The target, a putative nucleotidyltransferase from Methanosarcina: MDTLKLRIEYAKKALRTLKAITEEPFSVIVRDAAIQRFEYTSEVFWKVVKGYLDIQEGIICNSPKSCFKEAFKVGLLSEEETVKILEMVDDRNLTSHTYHEDVAEEIYRKIKDYWKLMDEVCRRVVEKIELDFPGSPAEK

The starting design, a 67-residue minibinder: NNPEEDARVYAEMYIRLAQKYVRAREELRENEGSGEDAAELRERIERLARMMEMVVRFYPDDMAEQQ

This is the structural model for those sequences.
């Protein structure tokens, strides 16, 4: 549980920095920074989902795509969200393996929507954890 | 990790998207394809169709990555 809460804190910080860069006026420097923040944020995000599946569902998954498919199976993600997230994983892999300006522009156009999706799912994970652990011990 | 389990996941995603697609098209016919609701329904139908196309591509792409 403490490890999952720590991953959530890292994801929240990463999401804030990603949101902030999408609000800057466009430049090649802003675009490249946004993509770098997207790479980091998506990495932290899938590990939040991995931790949720392990702790709350008892499911072990060891890749982003396998974790997101399991998340769909247990009802954490809708089918529409799962399609978008699997697309996001493909885009993240493109930034890591091959980098072309056309690909960077395409990914940059999607980053705000990807940010919103990751933020919504992270909030949903927090809500589900709080429902299963409704408060501190010794509540009055 | 399991191709047969992956196929079941993609099939379930596809079925749910197709059900939403069919329902949205029925709602569009009930509105006779006019008005503000019709414009929103057309955009939703197009979005759902694109998502169904993406799901169809996910399975072949996953199999290719395993080779």
């Amino acid at each position: 549980m403490d490890t999952l809460k720590l991953r959530i804190e890292y994801a929240k910080k990463a999401l804030r920095t990603l949101k902030a860069i999408t609000e800057e006026p466009f430049s090649v420097i802003v675009r490249d920074a946004a993509i770098q923040r997207f790479e980091y944020t998506s990495e932290v995000f899938w590990k939040v989902v991995k931790g949720y599946l392990d702790i709350q569902e008892g499911i072990i998954c060891n890749s982003p795509k396998s974790c997101f498919k399991e998340a769909f199976k247990v009802g954490l993600l809708s089918e529409e969200e799962t399609v978008k997230i699997l697309e996001m994983v493909d885009d993240r892999n493109l930034t890591s393996h091959t980098y072309h300006e056309d690909v960077a522009e395409e990914i940059y156009r999607k980053i705000k929507d990807y940010w919103k999706l990751m933020d919504e799912v992270c909030r949903r994970v927090v809500e589900k954890i709080e429902l299963d652990f409704p408060g501190s011990p010794a509540e009055k | 990790n399991n191709p047969e389990e992956d196929a079941r996941v993609y099939a379930e995603m596809y079925i749910r998207l197709a059900q939403k697609y069919v329902r949205a098209r029925e709602e569009l016919r009930e509105n006779e394809g006019s008005g503000e609701d019709a414009a929103e329904l057309r955009e939703r139908i197009e979005r759902l169709a694109r998502m169904m196309e993406m799901v169809v591509r996910f399975y072949p792409d996953d199999m290719a990555e395993q080779q």

The site lay on target helices, where Phe72, Val83 and Leu86 offered a hydrophobic patch among charged residues, including Lys65, Lys69, Lys73, Glu79, Glu80, Lys84 and Glu87. The binder faced it with its first and second helices. All structures and changes in binding described here were predicted by computation, and none was checked by measurement.

Round 1 put asparagine in place of the binder's Asp6, and glutamate in place of both Arg44 and Phe58. Asp6, on the first helix, had formed a salt bridge with target Lys69. On the second helix, Arg44 had paired with target Glu80, while Phe58 rested on Val83 and Leu86. These mutations rendered the binder far less potent in the prediction, with no reliable bound structure. Charge repulsion at Glu80 and an acid on the hydrophobic patch were both plausible causes.

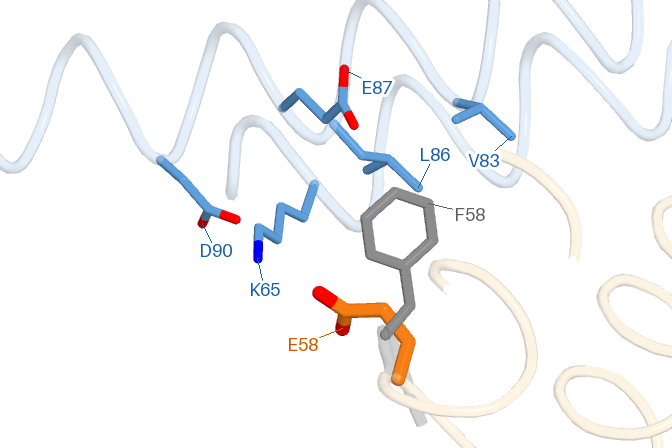
Glutamate in place of Phe58 near target Val83, Leu86 and Glu87, with the old side chain gray, the new one orange and target residues blue. Here and below, any dashes link polar atoms that lie close in one sampled model; the text goes by what most predictions agree on, which may be fewer bonds.

Round 2 tried proline in place of Glu5, the first-helix partner of target Lys73, and glutamine in place of Phe58, which covered Val83 and Leu86. In this binder, the pair sharply reduced predicted binding. No trustworthy pose emerged. Proline cannot form a salt bridge and may have disturbed the helix, while glutamine was probably a poor substitute for a ring on a nonpolar surface.

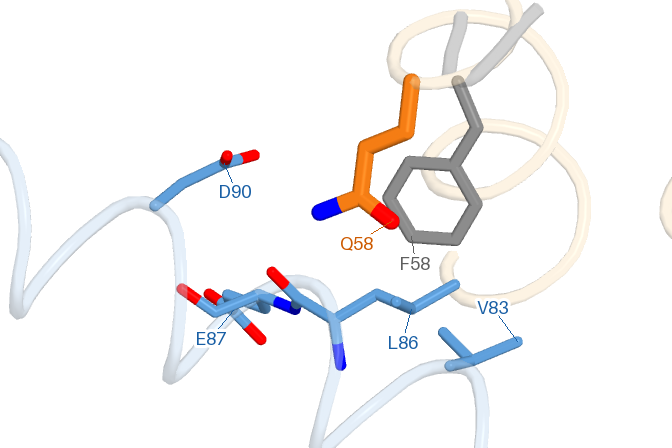
Glutamine in place of Phe58, overlaid on the earlier pose, with target Val83 and Leu86.

Round 3 combined asparagine in place of Asp6, alanine in place of Leu17 and histidine in place of Met51. Asp6 had paired with target Lys69, Leu17 had leaned on Glu79, and Met51, on the second helix, had touched Glu80, Val83 and Lys84. Per the model, binding moved steeply downward from the best design so far, and the placement became uncertain. Shortening one hydrophobic side chain and making another polar may have loosened both helices at once.

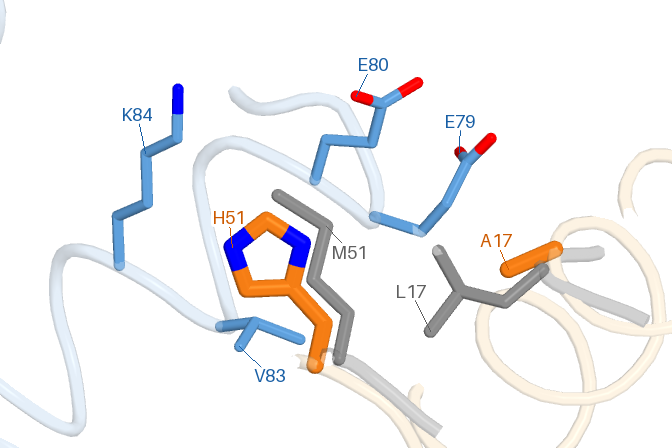
Histidine in place of Met51 and alanine in place of Leu17, overlaid on the earlier pose, with target Glu79, Glu80, Val83 and Lys84.

Round 4 used glycine in place of Val9, which sat against target Lys69, Phe72 and Lys73, and glutamine in place of Arg47, which had no lasting contact. This left the binder much less potent by prediction, without a convincing complex. I would suspect the glycine, which removes a packing side chain and weakens helices, though it was not tested alone.

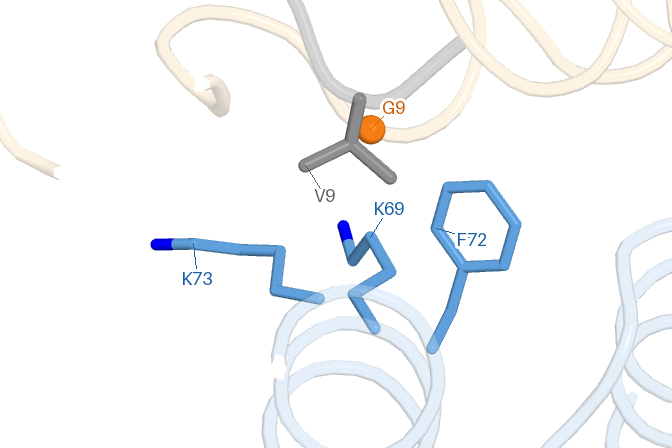
Glycine in place of Val9, overlaid on the earlier pose, with target Lys69, Phe72 and Lys73.

Round 5 brought glutamate in place of Asp6, histidine in place of Tyr10 and serine in place of Phe58. Asp6 and Tyr10 had both held target Lys69, by a salt bridge and a hydrogen bond respectively, and Phe58 had covered Val83 and Leu86. The mutations greatly reduced computed binding, leaving no dependable pose. The acid at position 6 was retained, so losing the two large aromatic side chains seemed the likelier cause.

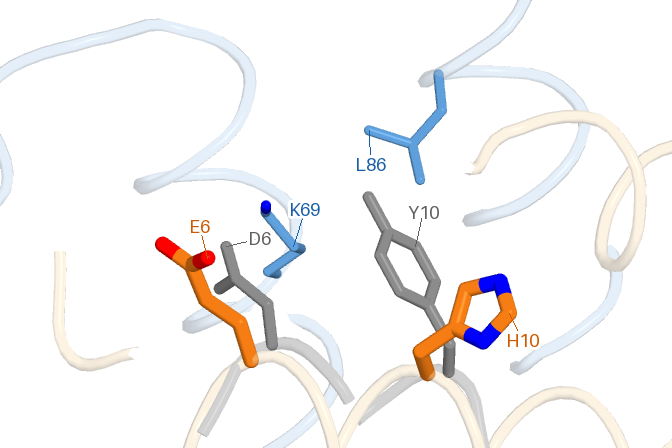
Histidine in place of Tyr10 and glutamate in place of Asp6, overlaid on the earlier pose, with target Lys69 and Leu86.

Round 6 put glutamine in place of Asn1, glutamate in place of Arg47 and leucine in place of Met54. Only Met54 had touched the target steadily, at Val83 and Glu87. Per the model, binding moved upward, and this became the best design so far, with all three mutations carried forward. Gln1, in the terminal loop, grazed target Ser66, and Glu47 brushed Lys84. Leu54 kept the Val83 contact but not the one with Glu87, and the binder's Met51 lost touch with Lys84. An acid near Lys84 and a less flexible side chain on Val83 could each have helped, but the contacts alone did not explain the gain.

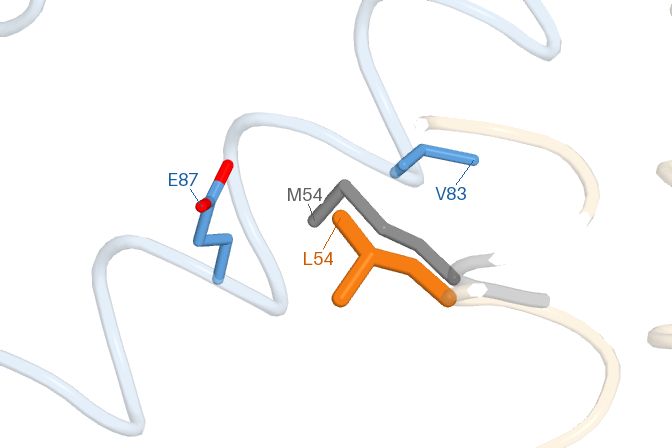
Leucine in place of Met54, with target Val83 and Glu87.

Round 7 introduced tyrosine in place of Arg16 and proline in place of both Arg44 and Leu48. Arg16, on the first helix, had lain against target Phe72 and Glu79. Arg44 had paired with Glu80, which Leu48 only skimmed. The predicted result was a far less potent binder that could not be placed reliably. Two prolines about a turn apart probably disrupted the second helix, besides costing the salt bridge.

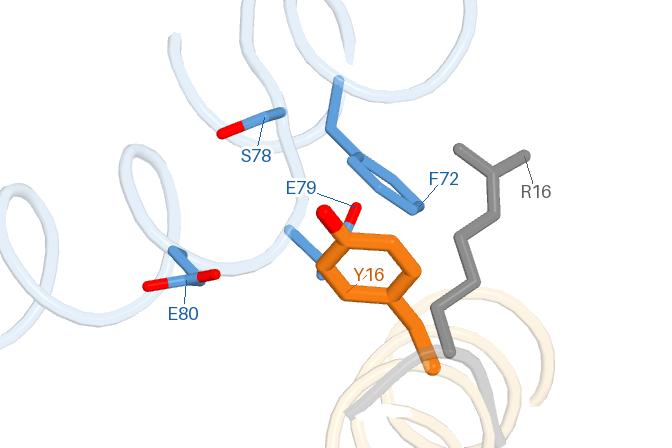
Tyrosine in place of Arg16, overlaid on the earlier pose, with target Phe72, Glu79 and Glu80.

Round 8 tried phenylalanine in place of Glu12, asparagine in place of Met13 and aspartate in place of Glu47. On the first helix, Glu12 had touched target Phe72, and Met13 had nestled among Phe72, Glu79, Thr82 and Val83. Glu47 had lightly touched Lys84. In this binder, the set cut predicted binding severely and gave no credible pose. A short polar group in Met13's largely hydrophobic niche was the most obvious suspect.

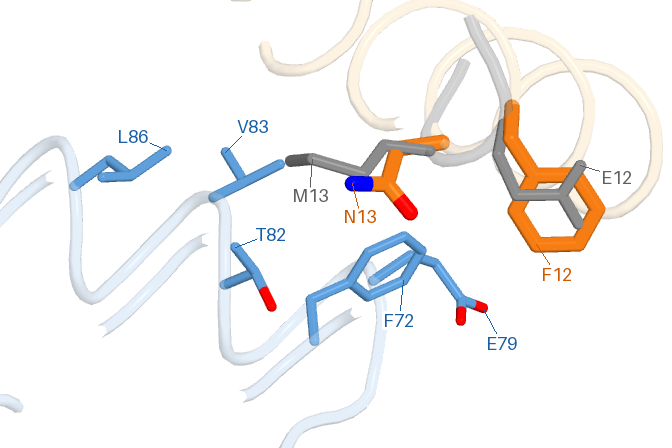
Asparagine in place of Met13 and phenylalanine in place of Glu12, overlaid on the earlier pose, with target Phe72, Thr82 and Val83.

Round 9 put histidine in place of Arg44, the partner of target Glu80, and alanine in place of Glu47, which lay near Lys84. Modelled binding fell well below the best design so far, and the pose was uncertain. Histidine is shorter than arginine and mostly neutral, and alanine is uncharged, so this part of the helix probably lost its charge match with the target.

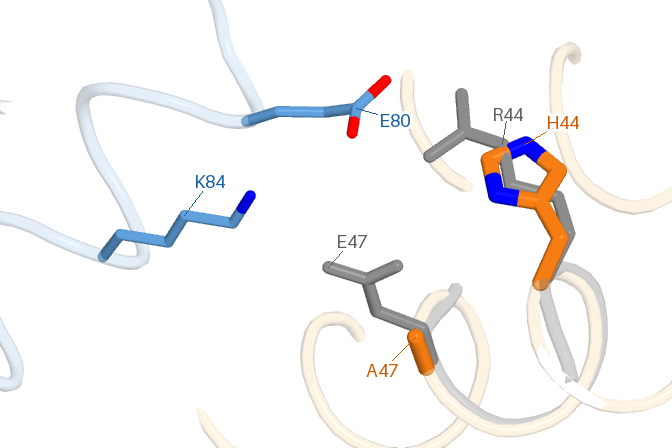
Histidine in place of Arg44 and alanine in place of Glu47, overlaid on the earlier pose, with target Glu80 and Lys84.

Round 10 combined asparagine in place of Asp6, methionine in place of Val9 and histidine in place of Glu47. Asp6 had bridged to target Lys69, Val9 had fitted against Lys69, Phe72 and Lys73, and Glu47 had brushed Lys84. The mutations rendered the binder much less potent in the model, with no clear docking arrangement. Methionine may have been too long for valine's space, although two acids near target lysines also disappeared.

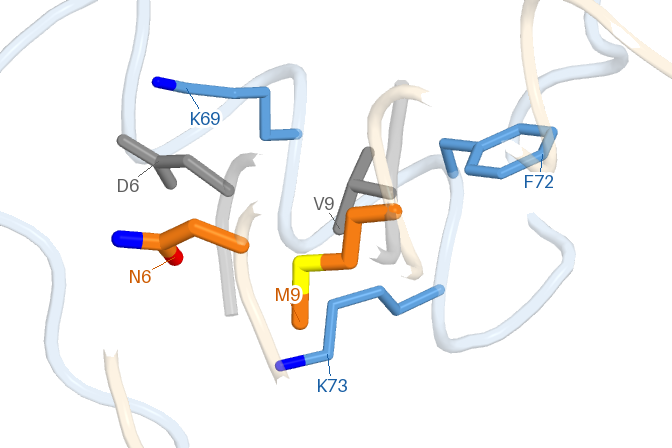
Methionine in place of Val9 and asparagine in place of Asp6, overlaid on the earlier pose, with target Lys69, Phe72 and Lys73.

Round 11 used asparagine in place of Met13, isoleucine in place of Leu54 and lysine in place of the binder's Glu65. Met13 had packed among target Phe72, Glu79, Thr82 and Val83, and Leu54 against Val83, while Glu65 by then had no steady partner. Together they strongly reduced predicted binding, leaving the complex ill-defined. The asparagine, shared with round 8, again suggested that position 13 needed a hydrophobic side chain, though neither round isolated it.

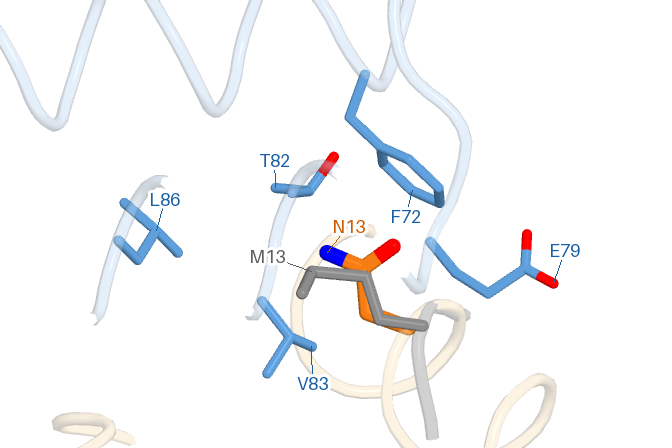
Asparagine in place of Met13, overlaid on the earlier pose, with target Phe72, Glu79, Thr82 and Val83.

Round 12 brought tyrosine in place of Asp6, phenylalanine in place of Tyr10 and aspartate in place of Glu65. The first two had packed against target Lys69, Asp6 with a salt bridge, and Glu65 had been free. Per the model, binding moved far downward, with no reliable pose. The mutations at 10 and 65 were conservative, so crowding by a bulky ring at position 6 was one possible explanation.

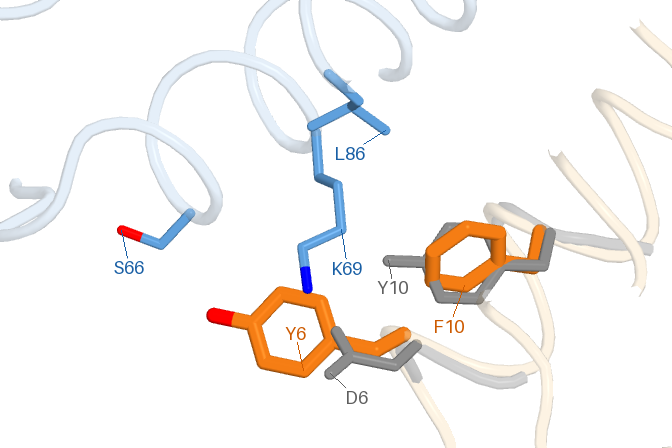
Phenylalanine in place of Tyr10 and tyrosine in place of Asp6, overlaid on the earlier pose, with target Ser66, Lys69 and Leu86.

Round 13 tried tyrosine in place of Arg16, which lay along target Phe72 and Glu79, and lysine in place of Leu48, which just reached Glu80. This made the binder far less potent by prediction, and its position was unresolved. Tyrosine lacked arginine's flexibility and its positive charge beside Glu79, which may have mattered in round 7 too. Lysine could also have upset the binder's own packing.

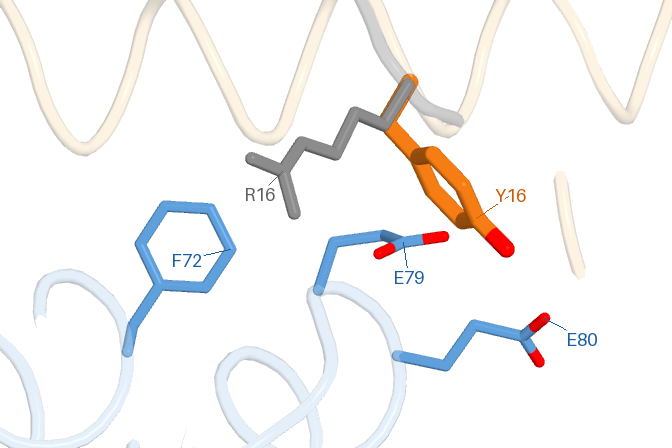
Tyrosine in place of Arg16, overlaid on the earlier pose, with target Phe72, Glu79 and Glu80.

Round 14 put tyrosine in place of Arg50, tryptophan in place of Leu54 and lysine in place of Asp62, all on the second helix. Arg50 had formed a salt bridge with target Glu87, Asp62 had formed one with Lys69, and Leu54 had rested on Val83. In this binder, the combination reduced computed binding drastically and yielded no believable pose. Lost charge pairs, repulsion from Lys69 and an oversized ring at Val83 could all have contributed.

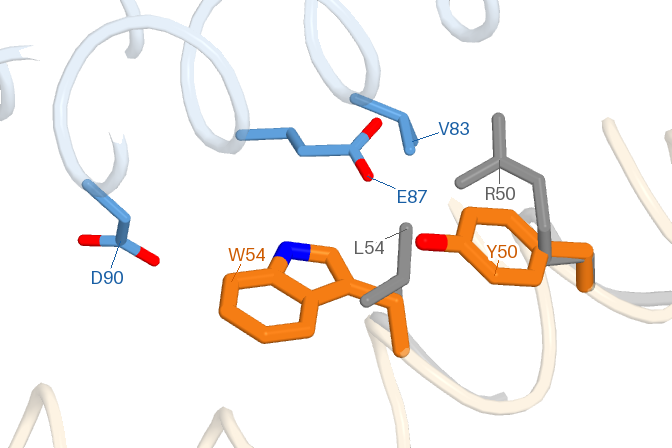
Tyrosine in place of Arg50 and tryptophan in place of Leu54, overlaid on the earlier pose, with target Val83, Glu87 and Asp90.

Round 15 used threonine in place of Gln1, which grazed target Ser66, and glutamine in place of the unpartnered Glu65. Per the model, binding moved neither up nor down to any clear degree, and the best design so far was kept. Neither new residue made a lasting contact, suggesting that these positions near the binder's ends contributed little.

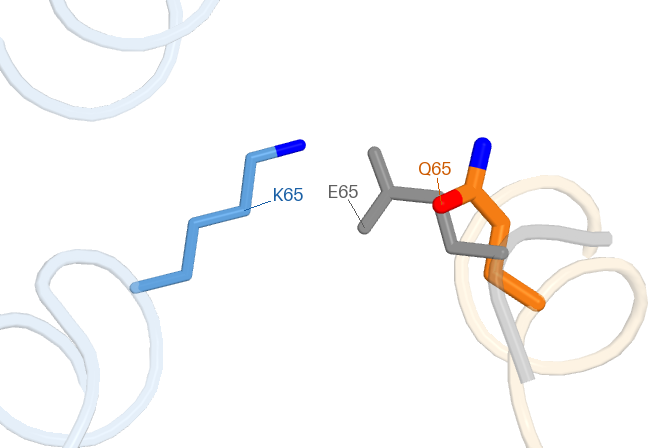
Glutamine in place of the binder's Glu65, with target Lys65.

Round 16 put leucine in place of both Asp6 and Met51. Asp6 had packed and paired with target Lys69, and Met51 had touched Glu80 and Val83. The mutations rendered the binder more potent in the prediction, and both were kept. Leu6 lay against Lys69 without the salt bridge, and Leu51 reached Glu80, Val83 and Lys84. The binder's Leu48 settled onto Glu80, Val55 gained Val83 and Phe58 gained Glu87, while Met13 and Phe58 left Val83.

Leucine favors helices and can pack on the hydrocarbon stems of lysine and glutamate, which may explain the gain, though neither mutation could be credited alone. The salt bridge from position 6 was evidently dispensable here, perhaps because the binder's Asp62 still paired with Lys69.

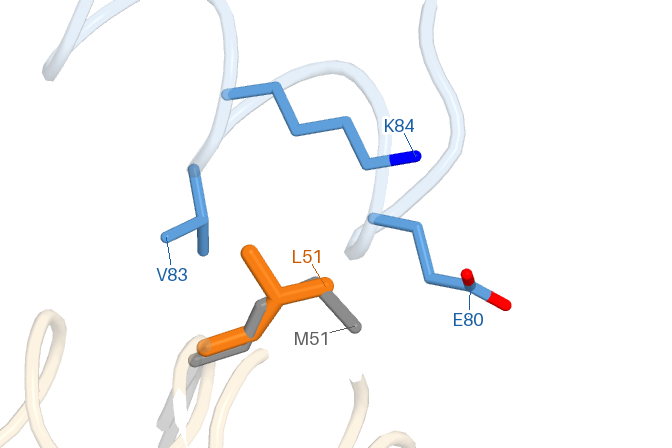
Leucine in place of Met51, with target Glu80, Val83 and Lys84.

That design was the best overall, carrying Gln1, Leu6, Glu47, Leu51 and Leu54. It was predicted to bind far better than the start, with a confidently modelled interface.

Its sequence: QNPEELARVYAEMYIRLAQKYVRAREELRENEGSGEDAAELRERIEELARLMELVVRFYPDDMAEQQ

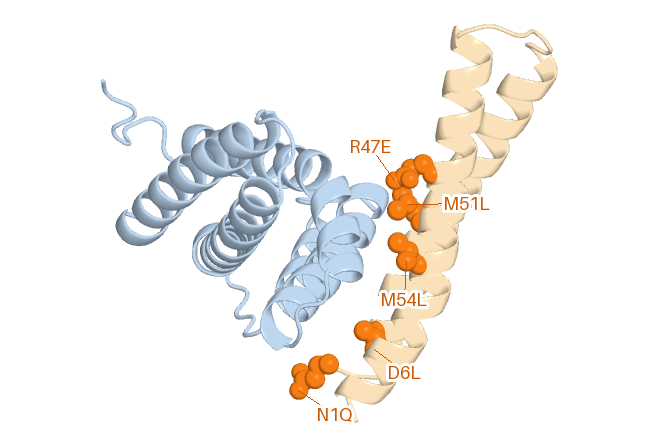
The final complex, with the target pale blue, the binder pale orange and side chains that differ from the start as orange spheres.

For this target, the predictions favored a hydrophobic center ringed by matching charges. On the binder's first helix, that meant Leu6 and Tyr10 against target Lys69, a compact Val9 and a longer Met13 on Phe72, and Arg16 and Leu17 along Glu79. On the second, it meant medium aliphatic side chains at 51, 54 and 55 around Val83, and an aromatic Phe58 over Leu86. Around the edge, binder Glu5, Glu47 and Asp62 paired with target Lys73, Lys84 and Lys69 respectively. Binder Lys20 met Glu79 and Glu80, Arg44 met Glu80, and Arg50 met Glu87.

The predictions argued against proline or glycine within the helices, polar residues at 13, 51 or 58, added bulk at 6, 9 or 54, and removing or reversing the charges at 16, 44, 47, 50 or 62. Since every round changed several residues, those warnings applied most firmly to the combinations tested.